The target is the medium/long-chain acyl-CoA thioesterase YigI, from Pseudomonadota.

Target sequence: MSLSPIQVSQGFNLMLGVQLLDWTAQGVTGQMRLRADMLNSAGIAHGGVYCSLLDFACGVAGCHAPEGEPRKFCVTLSLNTNFIASAVEGDLLTVRARRVGGGSRLFFAEAEIHNEDGALLAKGSGAFRHISPRNQDMRG

Starting antibody Fv, numbered sequentially along each chain: VH: EVQLQQSGAELVKPGASVKLSCTASGFDFTSYAIHWVKQRPEQGLEWIGRIVPANGDARYDPKFQGKATITADTSSNSAYLQVSSLTSEDTAVYYCARRPDSSRALLYWGQGTSVTVSS VL: DIQMTQTTSSLSASLGDRVTISCRASQDISTFLNWYQQKPDGTVKLLIYYASRLQSGVPSRFSGSGSGTDYSLTISNLEQEDVATYFCQQSGDDIWTFGGGTKLEIK

The two are predicted to dock like this:
């Protein structure tokens, strides 16, 4: 089962090209093919790509809204990342994230990235702040 | 040390099934797909498919759909290839193999299992 | 399936020669192309990955090149131990495929 990308921002997150496979109150699963422009000088995945995937998935996991409720938004306050294994061009990366705590103003989430063989590539955890619904309306 | 140890040679009758094993050691079995490769006598290598042991997801070359079944047992660190409805075309050496972290290639190979289908 | 073609099924060359083995894919595989050596005893060894990258422990007289659909393996300064069959293989999608192989003999 696949989902269409949600239009969240027009910049960096859109450029990543993560496809959301599942998004519920329990968490999010996304998937991304590692491209040539995502490699470091050694020819393996840039650490920033892992950070970007973890950041995106954690934020999305904490911003789930039930059908019929207003869309939620957040900003990142902190993200801690452990880089565990390398990935090479063409690898299919799966990120899974879930909310692990917080309240209506601030939440915590964690995420993991695996390759298509099931190997753990990176882990992350972070803190996020919900953006006011009034601020969201003023953009529009 | 990464090792893939395969089961012994099989002599089987047409129409039967055979189940071959590939037992892994020296690495985390749940972190690597196990691939299966067929080689008929005096012929080239054919990729059959692979399994992801962590979740049991198997993928096959369409030529082997319905002929081959790949499974894994994480408690025994073993992958299995079952070949059904055996014919003379199934007489071959069957290899298991695994990729390294550094490439999308098959670096680690088992020693191969010879299967002979004869009446 | 992506078909991989090695049109030369066998080659014969002399010690010290430079030989080139060709491999063609039925569609663009974006350098996701590997080369393997299979010795007469059946042992299979990875030589080249990602079209041109030398696997650790493989002698530098082996090299690979190509892009798109056309790839080649070059063996310079041929040695007796290079008697083997050489296979190309693509890993650019979920279904991996091998070429038919090229058997190399030394006079």
């Amino acid at each position: 089962m696949s989902l269409s990308p949600i239009q969240v921002s027009q910049g960096f997150n859109l450029m990543l090209g993560v496809q959301l496979l599942d998004w519920t109150a329990q968490g999010v699963t996304g998937q991304m093919r590692l491209r040539a422009d995502m490699l470091n000088s050694a020819g393996i995945a840039h650490g920033g790509v892992y950070c970007s995937l973890l950041d995106f998935a954690c934020g999305v996991a904490g911003c789930h809204a039930p059908e019929g409720e207003p869309r939620k938004f957040c900003v990142t306050l902190s993200l801690n990342t452990n880089f565990i294994a390398s990935a090479v061009e063409g690898d299919l990366l799966t990120v899974r994230a879930r909310r692990v705590g917080g309240g209506s103003r601030l939440f915590f989430a964690e995420a993991e990235i695996h390759n298509e063989d099931g190997a753990l590539l990176a882990k992350g955890s972070g803190a996020f702040r919900h953006i006011s619904p009034r601020n969201q309306d003023m953009r529009g | 040390e990464v090792q893939l140890q395969q089961s012994g040679a099989e002599l089987v009758k047409p129409g039967a099934s055979v189940k071959l094993s590939c037992t892994a050691s020296g690495f985390d079995f749940t972190s690597y797909a196990i691939h299966w490769v067929k080689q008929r006598p005096e012929q080239g290598l054919e990729w059959i498919g692979r399994i992801v042991p962590a979740n049991g997801d198997a993928r096959y070359d369409p030529k082997f759909q319905g002929k081959a079944t790949i499974t894994a047992d994480t408690s025994s660190n073993s992958a299995y290839l079952q070949v059904s409805s055996l014919t003379s075309e199934d007489t071959a050496v069957y290899y298991c193999a695994r990729r390294p972290d550094s490439s999308r290639a098959l670096l680690y190979w088992g020693q191969g299992t010879s299967v002979t289908v004869s009446s | 399936d992506i078909q991989m073609t090695q049109t030369t099924s066998s080659l014969s060359a002399s010690l010290g020669d430079r030989v080139t083995i060709s491999c063609r894919a039925s569609q663009d595989i974006s350098t996701f192309l590997n080369w393997y050596q299979q010795k007469p005893d059946g042992t299979v060894k990875l030589l080249i990955y990602y079209a041109s990258r030398l696997q650790s422990g493989v002698p530098s007289r082996f090299s690979g090149s190509g892009s798109g659909t056309d790839y080649s393996l070059t063996i310079s300064n041929l040695e007796q131990e290079d008697v083997a069959t050489y296979f190309c293989q693509q890993s650019g999608d979920d279904i991996w495929t091998f070429g038919g192989g090229t058997k190399l003999e030394i006079k």

All structures and binding outcomes here come from computation, not from measurement.

## Step 1: VH S103I

What does VH S103I do in CDR-H3? The variant is predicted to bind much more weakly than the starting design, our first template. S103 only grazes the target's V88, and with isoleucine there is no reliable model of the complex. A bulky, branched side chain may disturb the loop, but there are no new contacts to check that against.

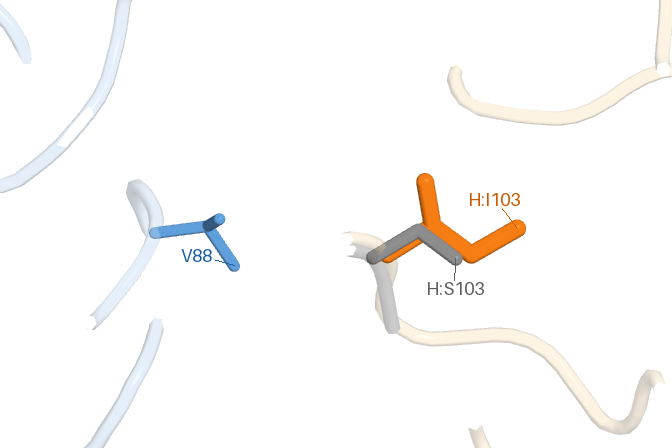
VH S103I near the target's V88, with the old side chain in gray, the new one in orange and target residues in blue. These views use one predicted model apiece and draw its polar contacts as dashes; the text counts only contacts that most of the models share.

## Step 2: VL F32L

How does VL F32L fare in CDR-L1? It is predicted to bind more tightly and becomes the template. The phenylalanine rests against the target's E89 and G90, which leucine touches only lightly. Meanwhile, VL Y50 moves its hydrogen bond from the side chain of E89 to the backbone and picks up contact with the target's V88. Removing the ring may let this target loop settle more comfortably against VL.

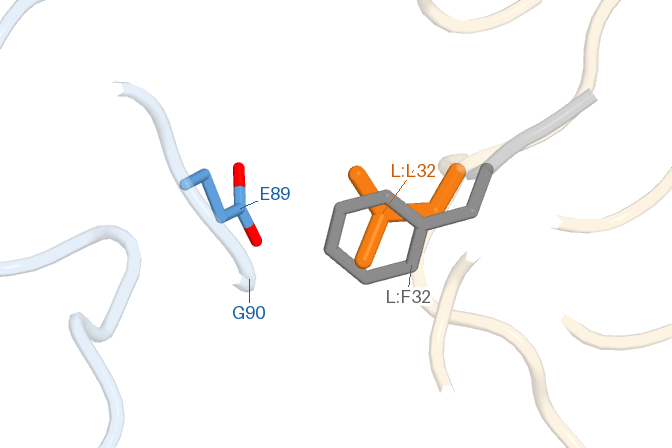
VL F32L beside the target's E89 and G90.

## Step 3: VH V52A

What comes of VH V52A in CDR-H2? This design is expected to be a stronger binder, so the change is kept. Alanine lies against the target's D117 just as valine does, and VH R50 gains a hydrogen bond to the backbone of the target's E116. The smaller side chain plausibly lets the two loops approach more closely.

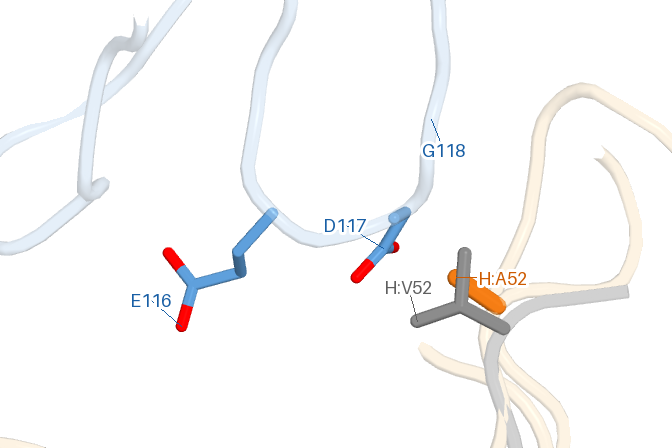
VH V52A with the target's E116, D117 and G118.

## Step 4: VL Y50R

Does VL Y50R, in CDR-L2, make a difference? Predicted binding is about the same, and the template keeps its tyrosine. The ring sits against the target's E89, whereas arginine merely brushes E89 and G43. A positive charge near a glutamate looks attractive, but no salt bridge appears.

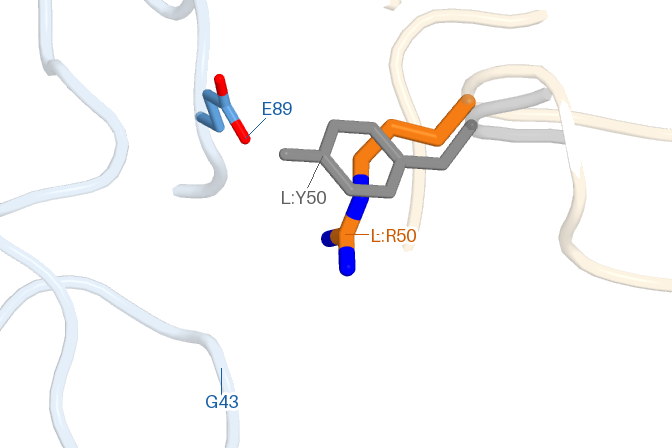
VL Y50R with the target's G43 and E89.

## Step 5: VL S30L

What about VL S30L in CDR-L1? The variant is expected to bind about as well as the template, which stays in place. Serine and leucine both just skim the target's E89, so the extra hydrophobic bulk seems to find nothing to bury itself against.

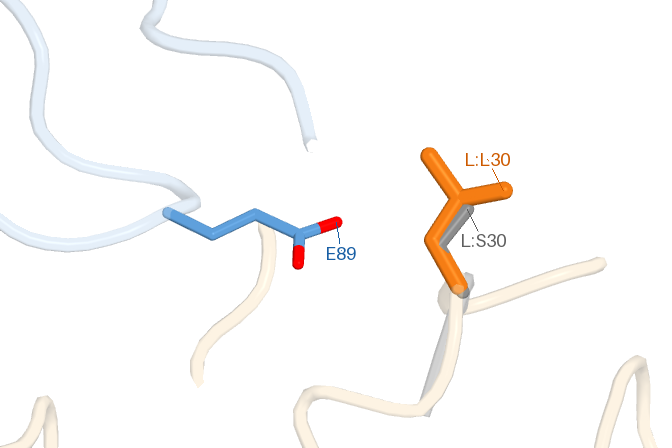
VL S30L near the target's E89.

## Step 6: VH A52Y

What happens with VH A52Y? It is predicted to bind far more weakly, and alanine stays. Tyrosine extends the contact from the target's D117 to G118 and A119, and VH R50 gains a salt bridge to D117. However, the backbone of VH A33 loses its hydrogen bond to D117, and a salt bridge between VL D94 and the target's R33 also goes. With alanine ahead of both valine and tyrosine, the likely lesson is that bulk here pushes D117 out of position.

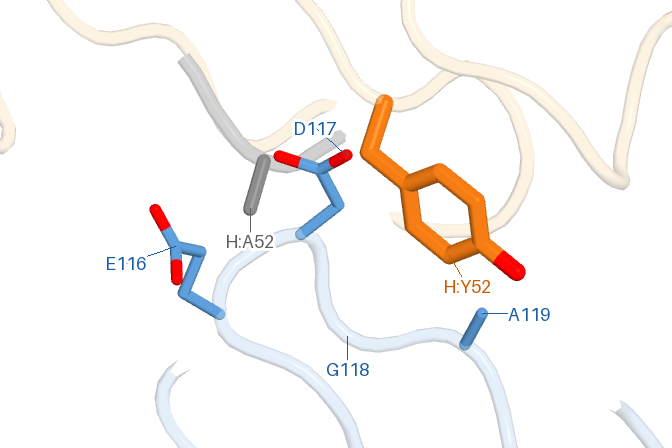
VH A52Y against the target's E116, D117, G118 and A119.

## Step 7: VH R104H

How does VH R104H play out in CDR-H3? We can expect a much weaker binder, so the change is dropped. Despite sitting near the target's positively charged R33, the arginine forms salt bridges to D91 and E116 and a hydrogen bond to the backbone of G90. Histidine still lies against G90 and D91 but manages only a hydrogen bond to D91. Shorter and mostly neutral, it apparently cannot tie the two acidic residues together, and a new salt bridge from VH R99 to the target's D117 does not compensate.

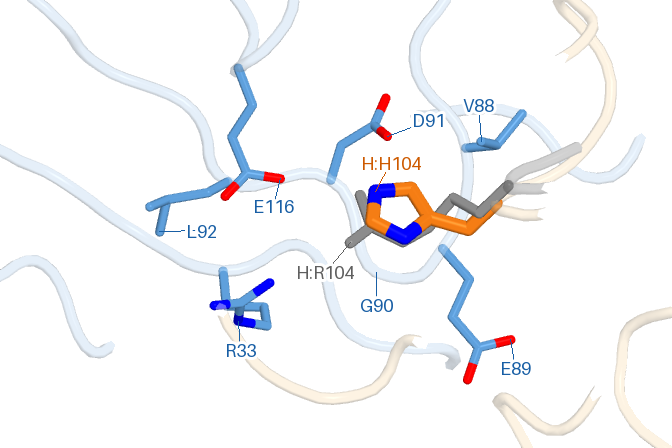
VH R104H among the target's R33, V88, E89, G90, D91, L92 and E116.

## Step 8: VH Y32D/P53L

What does VH Y32D/P53L do across CDR-H1 and CDR-H2? The pair is predicted to bind much more weakly and is not kept. Both original residues make only glancing contact with the target's D117. Leucine does likewise, while the new aspartate puts a negative charge beside it. VH R50 gains a salt bridge to D117 and VH A54 meets the target's G118, but the hydrogen bond from VH A33 is lost. Repulsion or altered loop shape could be responsible, and this step cannot separate the two changes.

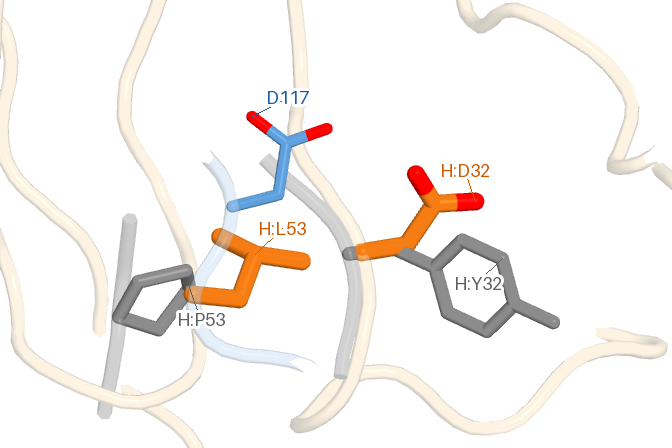
VH Y32D/P53L around the target's D117.

## Step 9: VH D57E

Does VH D57E matter in CDR-H2? Expected binding is essentially unchanged, and so is the template. Neither acidic side chain makes lasting contact with the target. VH R50 loses its hydrogen bond to the target's E116, and VL D94 its salt bridge to the target's R33, which suggests that neither link is essential.

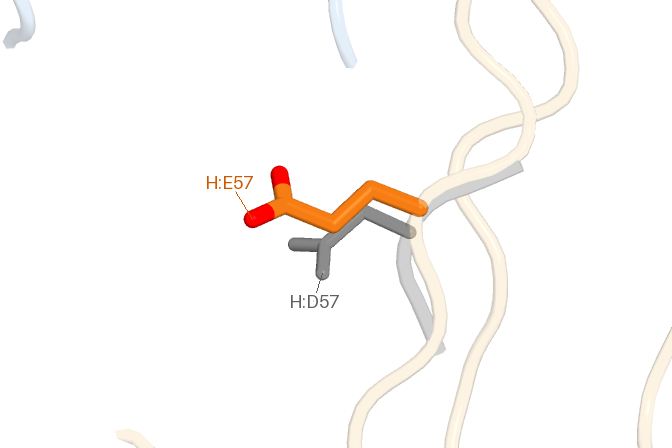
VH D57E, with no target residue close enough to be drawn.

## Step 10: VH S31Y

Where does VH S31Y, in CDR-H1, leave the design? It is expected to be a weaker binder, so serine remains. Serine sits snugly against the target's A119, while tyrosine only grazes A119 and D117. The rigid ring may be unable to lie against this patch.

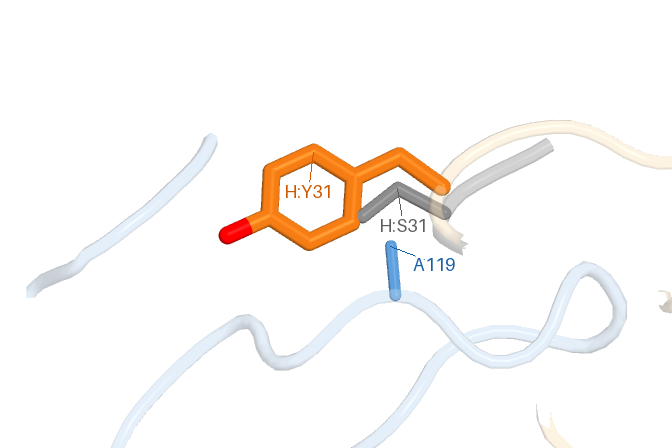
VH S31Y near the target's A119.

## Step 11: VH S31R with VL S30G

What follows from VH S31R together with VL S30G? The design is predicted to bind more tightly, and both changes enter the template. Arginine preserves serine's contact with the target's A119, perhaps because it can bend where tyrosine cannot. Glycine gives up a faint contact with the target's E89, and VL D94 is no longer close to the like charge of the target's E116. These small shifts do not clearly explain the gain, and neither change is tested alone.

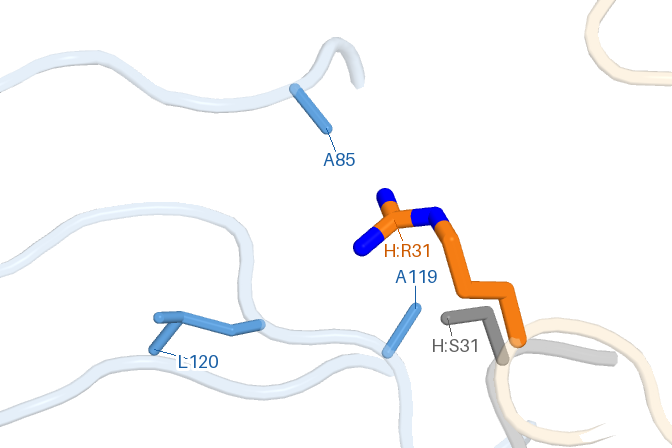
VH S31R with the target's A85, A119 and L120.

## Step 12: VH R104H with VL Y50W

How does VH R104H fare alongside VL Y50W? The combination is expected to be a far weaker binder and is set aside. Histidine again touches the target's G90 and D91, this time hydrogen bonding to E116, but arginine's salt bridges and its bond to G90 are gone. Tryptophan covers the target's V88 and E89 without tyrosine's backbone hydrogen bond, and VH R99 again pairs with D117. Given step 7, losing the arginine could account for the result, leaving tryptophan's own effect unknown.

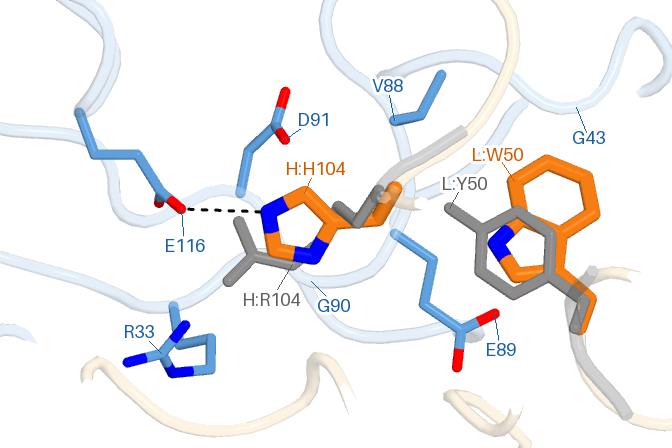
VH R104H and VL Y50W with the target's R33, G43, V88, E89, G90, D91 and E116.

## Step 13: VL L32P

What is the effect of VL L32P? Binding is predicted to stay about level, and leucine is retained. In the current template leucine rests on the target's G90, whereas proline just brushes E89, and VL D94 moves back near the target's E116. Since both residues appear to suit this position better than phenylalanine, modest size may matter more than close contact.

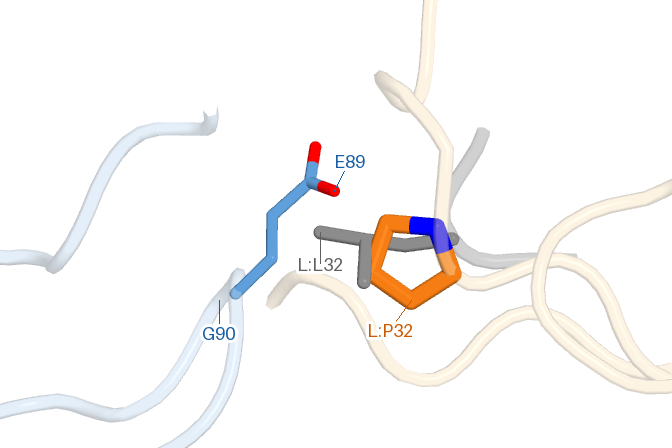
VL L32P beside the target's E89 and G90.

## Step 14: VH Y32G

What does VH Y32G do in CDR-H1? It is predicted to bind much more weakly, so tyrosine stays. Both residues make only slight contact with the target's D117, yet with glycine the neighboring VH A33 loses its hydrogen bond to D117, and VL D94 again lies near the target's E116. That bond also disappears in step 8, so the tyrosine probably helps by holding the loop in shape.

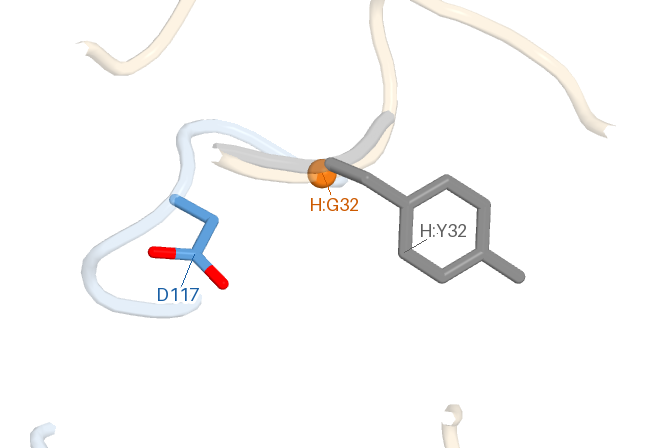
VH Y32G near the target's D117.

## What YigI wants from a binder

The best design comes from step 11 and carries VH S31R/V52A and VL S30G/F32L. Its interface is modelled with confidence, and it is predicted to bind much more tightly than the starting design.

Final sequence: VH: EVQLQQSGAELVKPGASVKLSCTASGFDFTRYAIHWVKQRPEQGLEWIGRIAPANGDARYDPKFQGKATITADTSSNSAYLQVSSLTSEDTAVYYCARRPDSSRALLYWGQGTSVTVSS VL: DIQMTQTTSSLSASLGDRVTISCRASQDIGTLLNWYQQKPDGTVKLLIYYASRLQSGVPSRFSGSGSGTDYSLTISNLEQEDVATYFCQQSGDDIWTFGGGTKLEIK

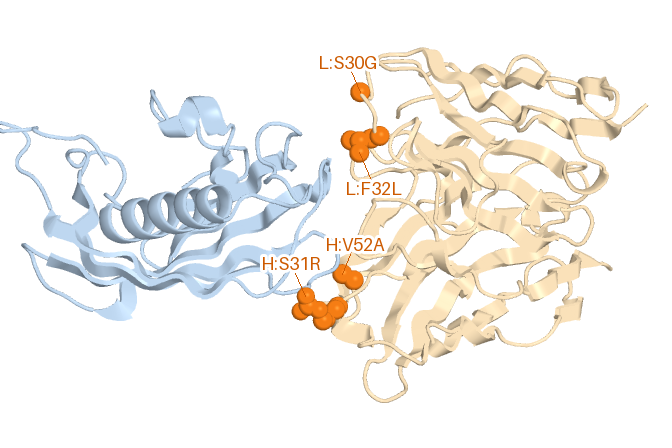
The final complex, with the target in pale blue, the binder in pale orange and the side chains that differ from the start as orange spheres.

The predictions favor a binder that grips two acidic stretches of the target, E89 to D91 and E116 to A119. VH R104 joins them, and its long, positively charged side chain appears central, with VH R99 adding another salt bridge to D91.

Around the target's D117, they favor preserving the backbone hydrogen bond from VH A33, since every variant that loses it is expected to bind much more weakly. That means keeping tyrosine at VH 32 and a small residue at VH 52. At VH 31, serine or arginine maintains contact with A119. Along the target's E89 and G90, leucine or proline suits VL 32, tyrosine or arginine serves at VL 50, and VL 30 appears tolerant.

The predictions argue against tyrosine at VH 31 or 52, isoleucine at VH 103 and histidine at VH 104. They also discourage chasing extra contacts, because new salt bridges to D117 appear here only in designs expected to be much weaker binders.